A methionine in a loop just beyond a helix lay at the centre of the site on the target, a DUF413 domain-containing protein from Shewanella. The binder was a 118-residue nanobody, numbered here sequentially rather than by an antibody scheme. All structures were predicted, and every outcome reflects a computed score for the interface, not a measurement.

Target sequence: MSNLKFRLSASHFYDDANFPRGFNRCGEFTRVQAELLTLYGLNMRALAAGMLLAENEEEQHFINVVNGIEAANTLIEFTWLKYMSLVTTPKRFFSLSGERNLSKQPALMPSSEY

Starting nanobody: QVQLVEYGGGSVQAGGYLRLSCVASGSGSIIDIMGWYRQAPGKERELVASIDILGRTNYADSVKGRFTISRDNAKNTVYLQMNSLKPEDTAVYYCAAMLGGPFNGLYWGQGTQVTVSS

Predicted starting complex, target first:
């Protein structure tokens, strides 16, 4: 992590809707992966969405991986792809009361297809 | 529900200036990054400039030195000062915001037309 050229995000990334106990306590990420999401996740998302331009080859490779042009080969890239698979895959229905829902219509995905 | 509204578009002669603003409303969450995209006829939408909550900026090469992005966090407002405008800056300019926390995603304004005549 200390040698990453990937820019640190301006603040910590959280996703309480999908990971109410945080990334580290959901069973899907190692401690290092959870830390990467926390420290870099806003910039990962911004690069993936085209909201931030790559400043170096590491960030450009990340963009290429997210767009399916190149295969993932760094922990940051594997971590983001796993995060995206977990948040874009329907894994529950609305609860009986609609509370605590992970509905297909909350802003869980950047797609307009909801 | 986040709503973004752009102001300040219009027509100007080459060499002129315009200042765009975009007000975000309905956000109870921190807006991490705000920015401006543009889309000219027949072209893909491209990032013009973005600014994060710490004030760190990112500019497209085509606008560096001419455009300045800034934000007022108290007003949830982002500004784009456009100087030395060129006809190739003609486009619809869209405000965009990316939120952290429970309002995940990228939000868009409706767009404002900027026309630069030679």
């Amino acid at each position: 992590m200390s040698n990453l050229k990937f820019r640190l995000s301006a603040s910590h990334f959280y996703d309480d809707a999908n990971f109410p106990r945080g990334f580290n306590r959901c069973g899907e990420f190692t401690r290092v992966q959870a830390e990467l999401l926390t420290l870099y996740g806003l910039n990962m998302r911004a690069l993936a969405a085209g909201m931030l331009l790559a400043e170096n080859e590491e960030e450009q490779h990340f963009i290429n991986v997210v767009n399916g042009i190149e295969a993932a080969n760094t922990l940051i890239e594997f971590t983001w792809l796993k995060y995206m698979s977990l948040v874009t895959t329907p894994k529950r229905f609305f609860s009986l009361s609609g509370e605590r829902n992970l509905s297909k219509q909350p802003a869980l995905m950047p797609s307009s297809e909801y | 529900q986040v709503q973004l509204v752009e102001y300040g578009g219009g027509s100007v002669q080459a060499g002129g200036y315009l200042r765009l603003s975009c007000v975000a409303s309905g956000s109870g969450s921190i807006i991490d990054i705000m920015g401006w995209y543009r889309q000219a006829p027949g072209k893909e939408r491209e990032l013009v400039a973005s600014i994060d909550i710490l004030g760190r900026t990112n500019y497209a090469d085509s606008v560096k030195g001419r455009f300045t992005i800034s934000r007022d966090n108290a007003k949830n407002t982002v500004y784009l000062q456009m100087n030395s405008l060129k006809p190739e800056d003609t486009a619809v300019y869209y405000c965009a915001a990316m939120l952290g926390g429970p309002f995940n995603g990228l939000y868009w304004g409706q767009g404002t037309q900027v026309t630069v005549s030679s």

In the starting model, that methionine, Met51, was surrounded by the binder's Ile33, Tyr37, Leu47, Ala96 and Leu106. CDR2 reached target Leu8 and Ala10 and the stretch from Met51 to Leu53, while CDR3 met target Asp15 and the helix carrying Arg45 and Ala46.

The first design, L106E, scored level with the start, which remained the running best. In CDR3, Leu106 had rested against target Met51, whereas glutamate only grazed Arg45, Ala49 and Met51. Other contacts around the methionine were lost, but binder Asp32 and Asn104 gained hydrogen bonds to the target backbone at Ser11 and Tyr14, which may have compensated.

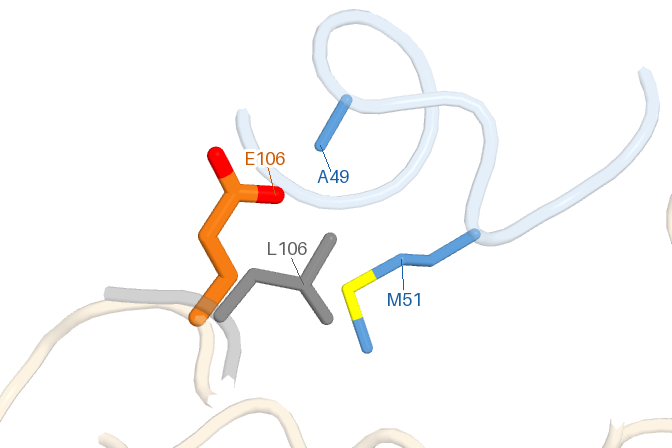
L106E beside target Ala49 and Met51, with the old side chain gray, the new one orange and target residues blue. Here and below, any dashes link polar atoms that lie close in one sampled model; a bond that most other predictions lack is treated as absent in the text.

G101R scored above the start and became the running best. The CDR3 glycine had hardly reached target Tyr14. Arginine lay against Tyr14 and Asp16 and formed a salt bridge with the latter, while binder Asn104 gained a hydrogen bond to the Tyr14 backbone. A long, positive side chain appeared to suit this aromatic and acidic loop.

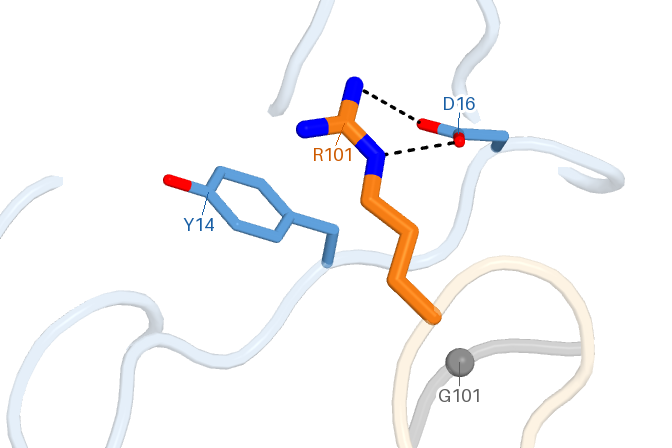
G101R with target Tyr14 and Asp16.

With N104E, also in CDR3, the modelled interface improved, and the change was kept. Glutamate gave up the hydrogen bond to target Tyr14 and found no stable partner. The pose shifted, bringing binder Met98 against target Ala49 and breaking the bond from binder Tyr37 to the Met51 backbone. The glutamate's own contacts did not explain the gain.

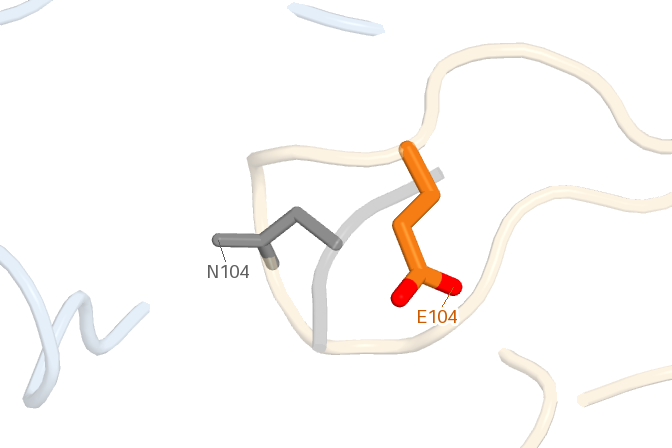
N104E, with the old binder laid onto the new pose and no target residue near enough to draw.

M98L scored below the running best. The CDR3 methionine had spanned target Arg45, Ala46, Ala49 and Met51, and leucine retained all of these but Ala49. Both side chains are hydrophobic, so the shorter, branched leucine probably followed the helix surface less well.

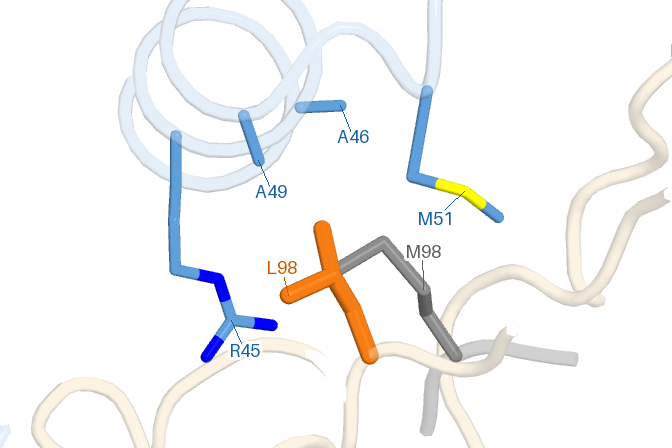
M98L with target Arg45, Ala46, Ala49 and Met51.

P102M caused the modelled interface to deteriorate. Proline had sat against target Phe13 and Asp15; the methionine instead made a backbone hydrogen bond to Arg45, and neighbouring binder Phe103 settled onto target Tyr83, Met84 and Val87. These additions apparently did not replace what proline supplied, perhaps including a restraint on the shape of CDR3.

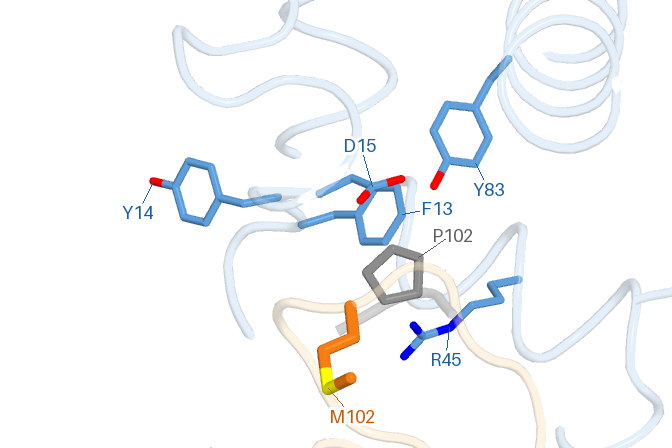
P102M with target Phe13, Tyr14, Asp15, Arg45 and Tyr83.

The R56A design scored far below the running best. Arg56 in CDR2 had hydrogen-bonded to the backbone of target Leu8, and with alanine the binder could not be placed reliably. Alanine has neither the reach nor the side-chain donors of arginine, suggesting that this bond helped to anchor the edge of the site.

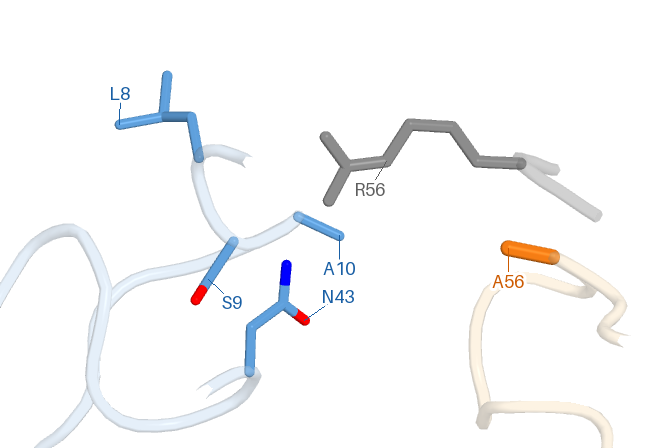
R56A with target Leu8, Ser9, Ala10 and Asn43.

Under I33V+Y59S, the modelled interface deteriorated sharply. Valine in CDR1 still met target Met51, as isoleucine had, and serine in CDR2 lost only the tyrosine's marginal contact with target Leu53. Both side chains became smaller, but the contacts did not account for so large a fall, and neither change was tested alone.

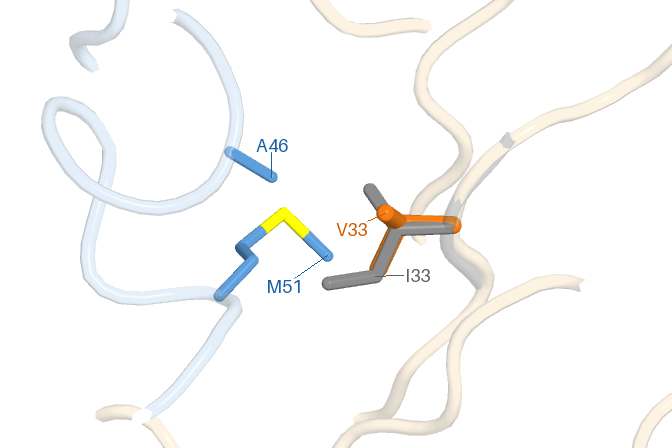
I33V with target Ala46 and Met51, the old binder laid onto the new pose.

D52T+P102E also scored far below the running best. Binder Asp52 in CDR2 had contacted target Ala10, and Pro102 had contacted Phe13 and Asp15; the new pose was too uncertain to interpret. A glutamate near target Asp15 might have been repelled, although the branched threonine could equally have been responsible.

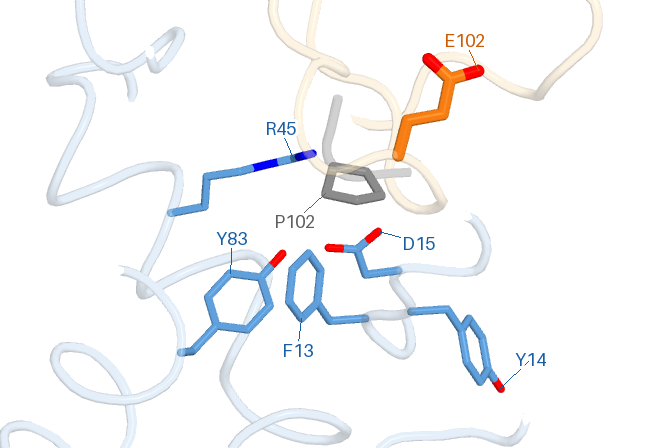
P102E with target Phe13, Tyr14, Asp15, Arg45 and Tyr83.

L99S left the modelled interface essentially unchanged and was not retained. Leucine and serine at this CDR3 position both hydrogen-bonded to target Arg45 through the binder's main chain, which probably explains why a small polar side chain could stand in for a hydrophobic one.

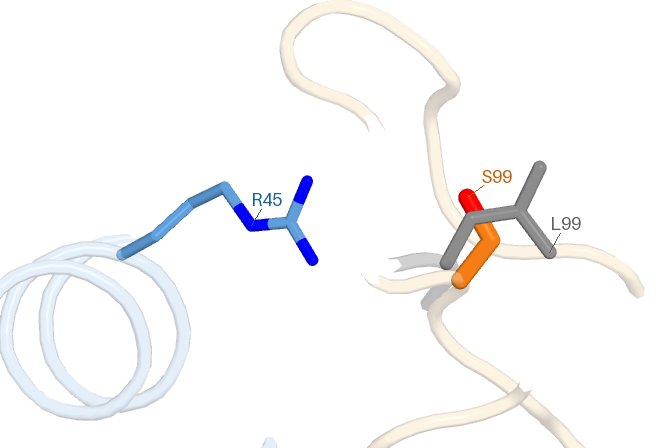
L99S with target Arg45.

The combination D52N+P102Y+L106E scored far below the running best. Asn52 drew away from target Ala10, Tyr102 exchanged the proline's packing for a backbone bond to target Arg45, and Glu106 left target Met51 and merely brushed Ala49. Binder Tyr37 regained its bond to Met51, but Arg56 lost its bond to target Leu8. Since L106E had been neutral earlier, the other changes were the likelier causes, though neither was isolated.

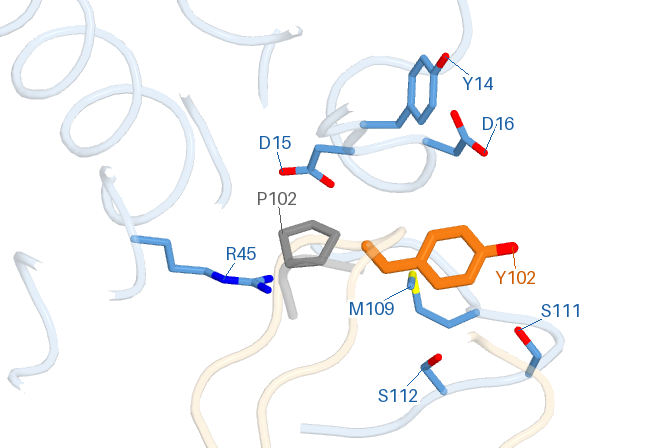
P102Y with target residues including Tyr14, Asp15, Asp16 and Arg45.

I33F improved the modelled interface and was carried forward. Where isoleucine had contacted only target Met51, the CDR1 phenylalanine covered Ala46, Met51 and Leu52. Binder Ser50 also closed against Met51, while Met98 withdrew from target Ala49 and Met51. The broad ring plausibly filled the hydrophobic space between helix and loop more completely.

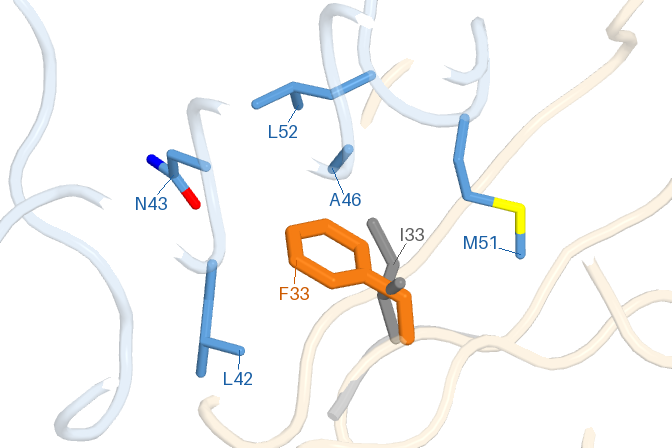
I33F with target Leu42, Asn43, Ala46, Met51 and Leu52.

L54N, in CDR2, scored below the new running best. Asparagine lay against target Ala10 just as leucine had, so no lost contact explained the result. A polar amide may simply have been a poorer partner for the alanine's methyl group.

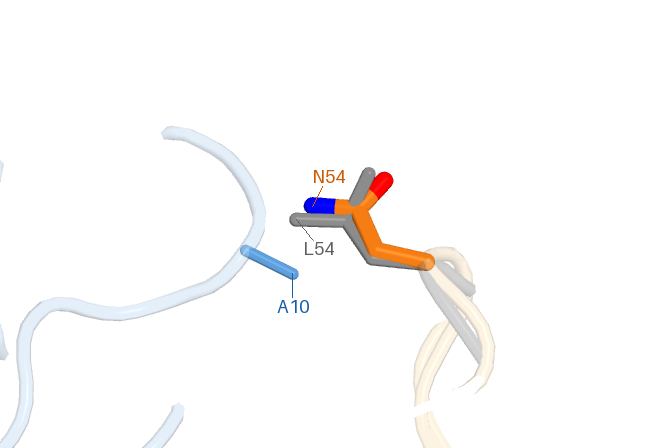
L54N with target Ala10, the old binder laid onto the new pose.

With F33S+P102Y+L106P, the modelled interface deteriorated severely, and no dependable pose emerged. The design removed the ring lying on target Ala46, Met51 and Leu52, the proline on Phe13 and Asp15, and the leucine on Ala49 and Met51. Lost hydrophobic packing and an altered CDR3 backbone were both plausible causes and could not be separated.

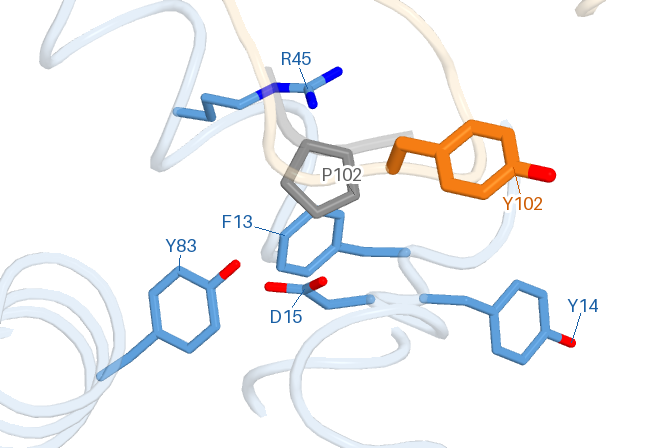
P102Y with target Phe13, Tyr14, Asp15, Arg45 and Tyr83.

The L54D design scored below the running best. Aspartate preserved the leucine's contact with target Ala10, but placed a charge against a side chain unable to hydrogen-bond with it. Together with the asparagine result, this suggested a preference for a nonpolar residue at binder position 54.

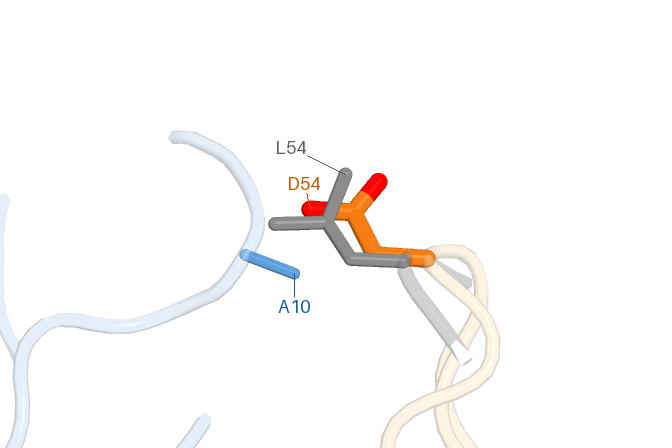
L54D with target Ala10.

M34L+L99A scored above the running best, and both changes were kept. In CDR1, leucine remained at the fringe of target Met51, like the methionine before it, and Ala99 preserved the backbone bond to target Arg45. The contacts offered no explanation for the gain, which could not be assigned to either change.

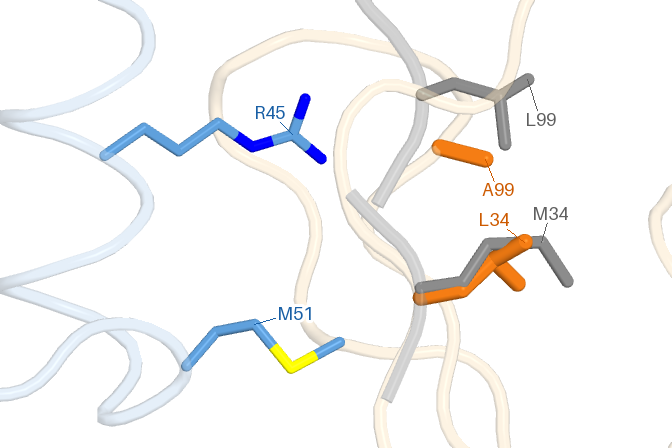
M34L+L99A with target Arg45 and Met51.

After M98L+E104N, the modelled interface deteriorated. Leu98 kept target Arg45 and Ala46 and added Met51. Glu104 had by now acquired a backbone bond to Arg45, which asparagine traded for a bond to the target Tyr14 backbone, and binder Arg101 recovered its lapsed contacts with Tyr14 and Asp16. In CDR2, however, Asp52 lost target Ala10, and Asn58 lost its packing against Leu52 and its bond to Leu53. Those losses may have outweighed the CDR3 gains.

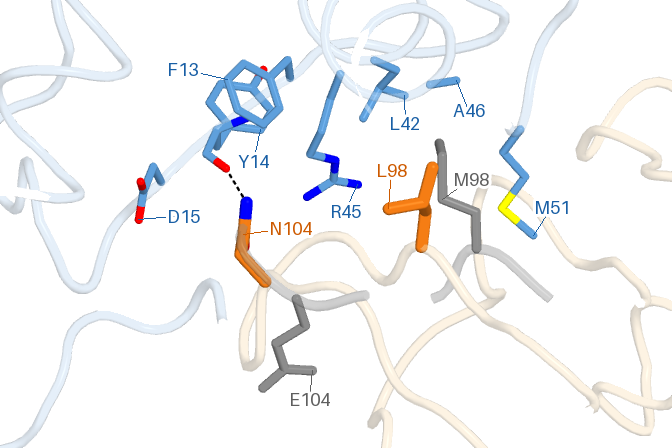
M98L+E104N with target residues including Tyr14, Arg45, Ala46 and Met51.

S50M scored below the running best. The CDR2 serine had both touched target Met51 and hydrogen-bonded to its backbone, whereas methionine kept only the packing. Binder Phe33 moved from target Leu52 to Leu42, and Asp52 lost target Ala10. A small hydroxyl-bearing side chain seemed to fit here better than added hydrophobic bulk.

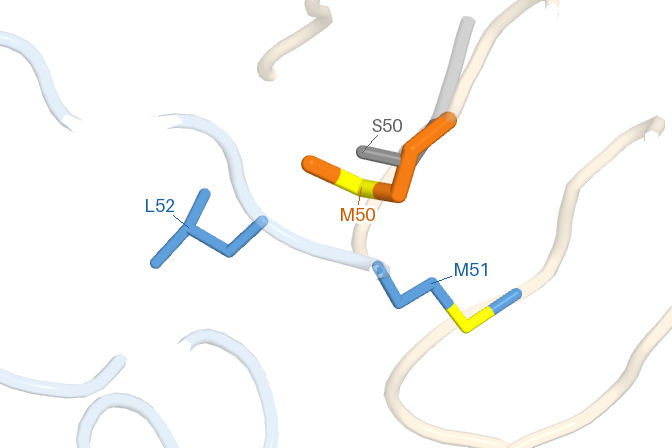
S50M with target Met51 and Leu52.

F103N made no appreciable difference and was not adopted. The CDR3 phenylalanine had rested on target Met84 and Val87; asparagine stayed against Val87 and bonded to its backbone. Nearby, binder Gly100 took over a backbone bond to target Arg45 from Pro102, whose packing moved from Asp15 to Arg45. The exchanges appeared to balance.

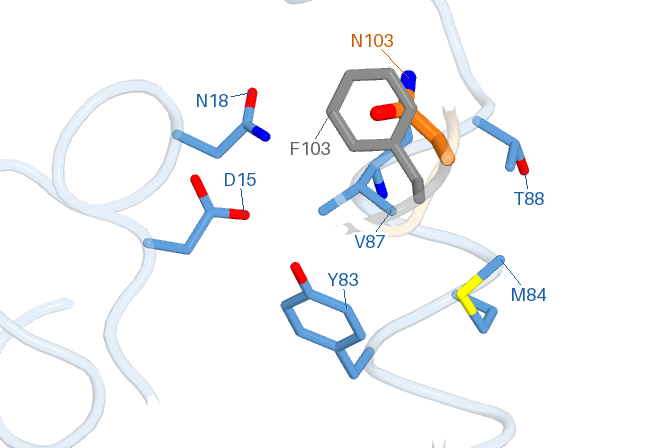
F103N with target residues including Asp15, Met84 and Val87.

With Y59G+E104N+L106E, the modelled interface improved, and all three changes were kept. Gly59, like the tyrosine, only skimmed target Leu53. Asn104 replaced the glutamate's backbone bond to target Arg45 with packing there and a bond to the Tyr14 backbone. Glu106 gave up close contact with target Ala49 and Met51, remaining loosely near Arg45 and Ala49. Binder Arg101 returned from target Arg45 to Tyr14 and Asp16, Phe33 shifted from target Leu52 to Leu42, and Asn58 stopped packing against target Leu53. Re-engaging the acidic loop while retaining most CDR2 contacts may have helped, but no single change could be credited.

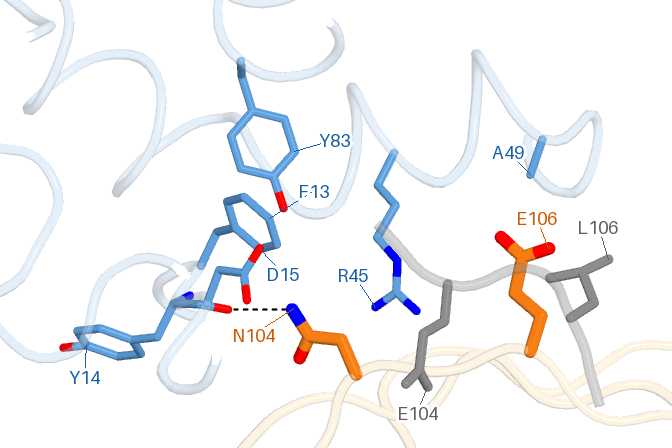
E104N+L106E with target residues including Tyr14, Arg45 and Ala49, the old binder laid onto the new pose.

This design was the best overall, scoring far above the start with a confidently predicted interface. It carried I33F+M34L+Y59G+L99A+G101R+L106E, position 104 having returned to asparagine.

Final nanobody: QVQLVEYGGGSVQAGGYLRLSCVASGSGSIIDFLGWYRQAPGKERELVASIDILGRTNGADSVKGRFTISRDNAKNTVYLQMNSLKPEDTAVYYCAAMAGRPFNGEYWGQGTQVTVSS

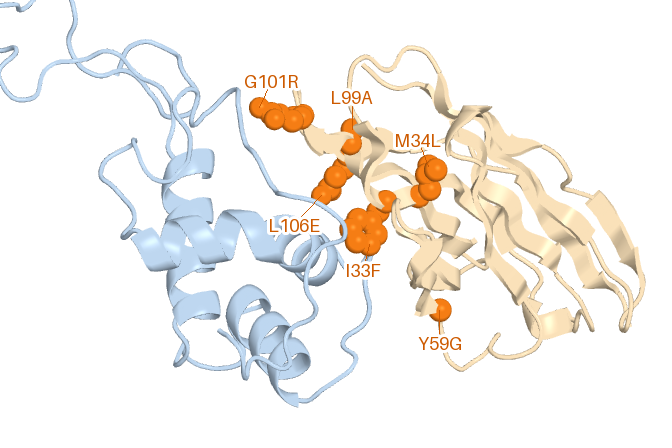
The final complex, with the target pale blue, the binder pale orange and side chains that differ from the start as orange spheres.

Overall, the predictions favoured hydrophobic cover over target Met51 and the adjacent helix, supplied by an aromatic ring at binder position 33, a flexible methionine at 98 and framework Leu47. Around this patch, the best design hydrogen-bonded to the target backbone through Tyr37, Ser50, Arg56 and Asn58. The predictions also favoured a nonpolar residue at 54 against target Ala10, and a long, positive one at 101 beside target Tyr14 and Asp16. Binder position 99 engaged target Arg45 through its backbone and tolerated small side chains, 103 and 106 accepted polar residues, and the preference at 104 appeared to depend on the accompanying changes.

The changes to avoid, by these predictions, were truncating binder Arg56, placing a polar residue at 54, replacing Ser50 with a bulky hydrophobic residue and exchanging Met98 for leucine. Every design that replaced Pro102 also scored lower, as did those that altered Asp52 or shrank residue 33, although the latter two were tested only alongside other changes.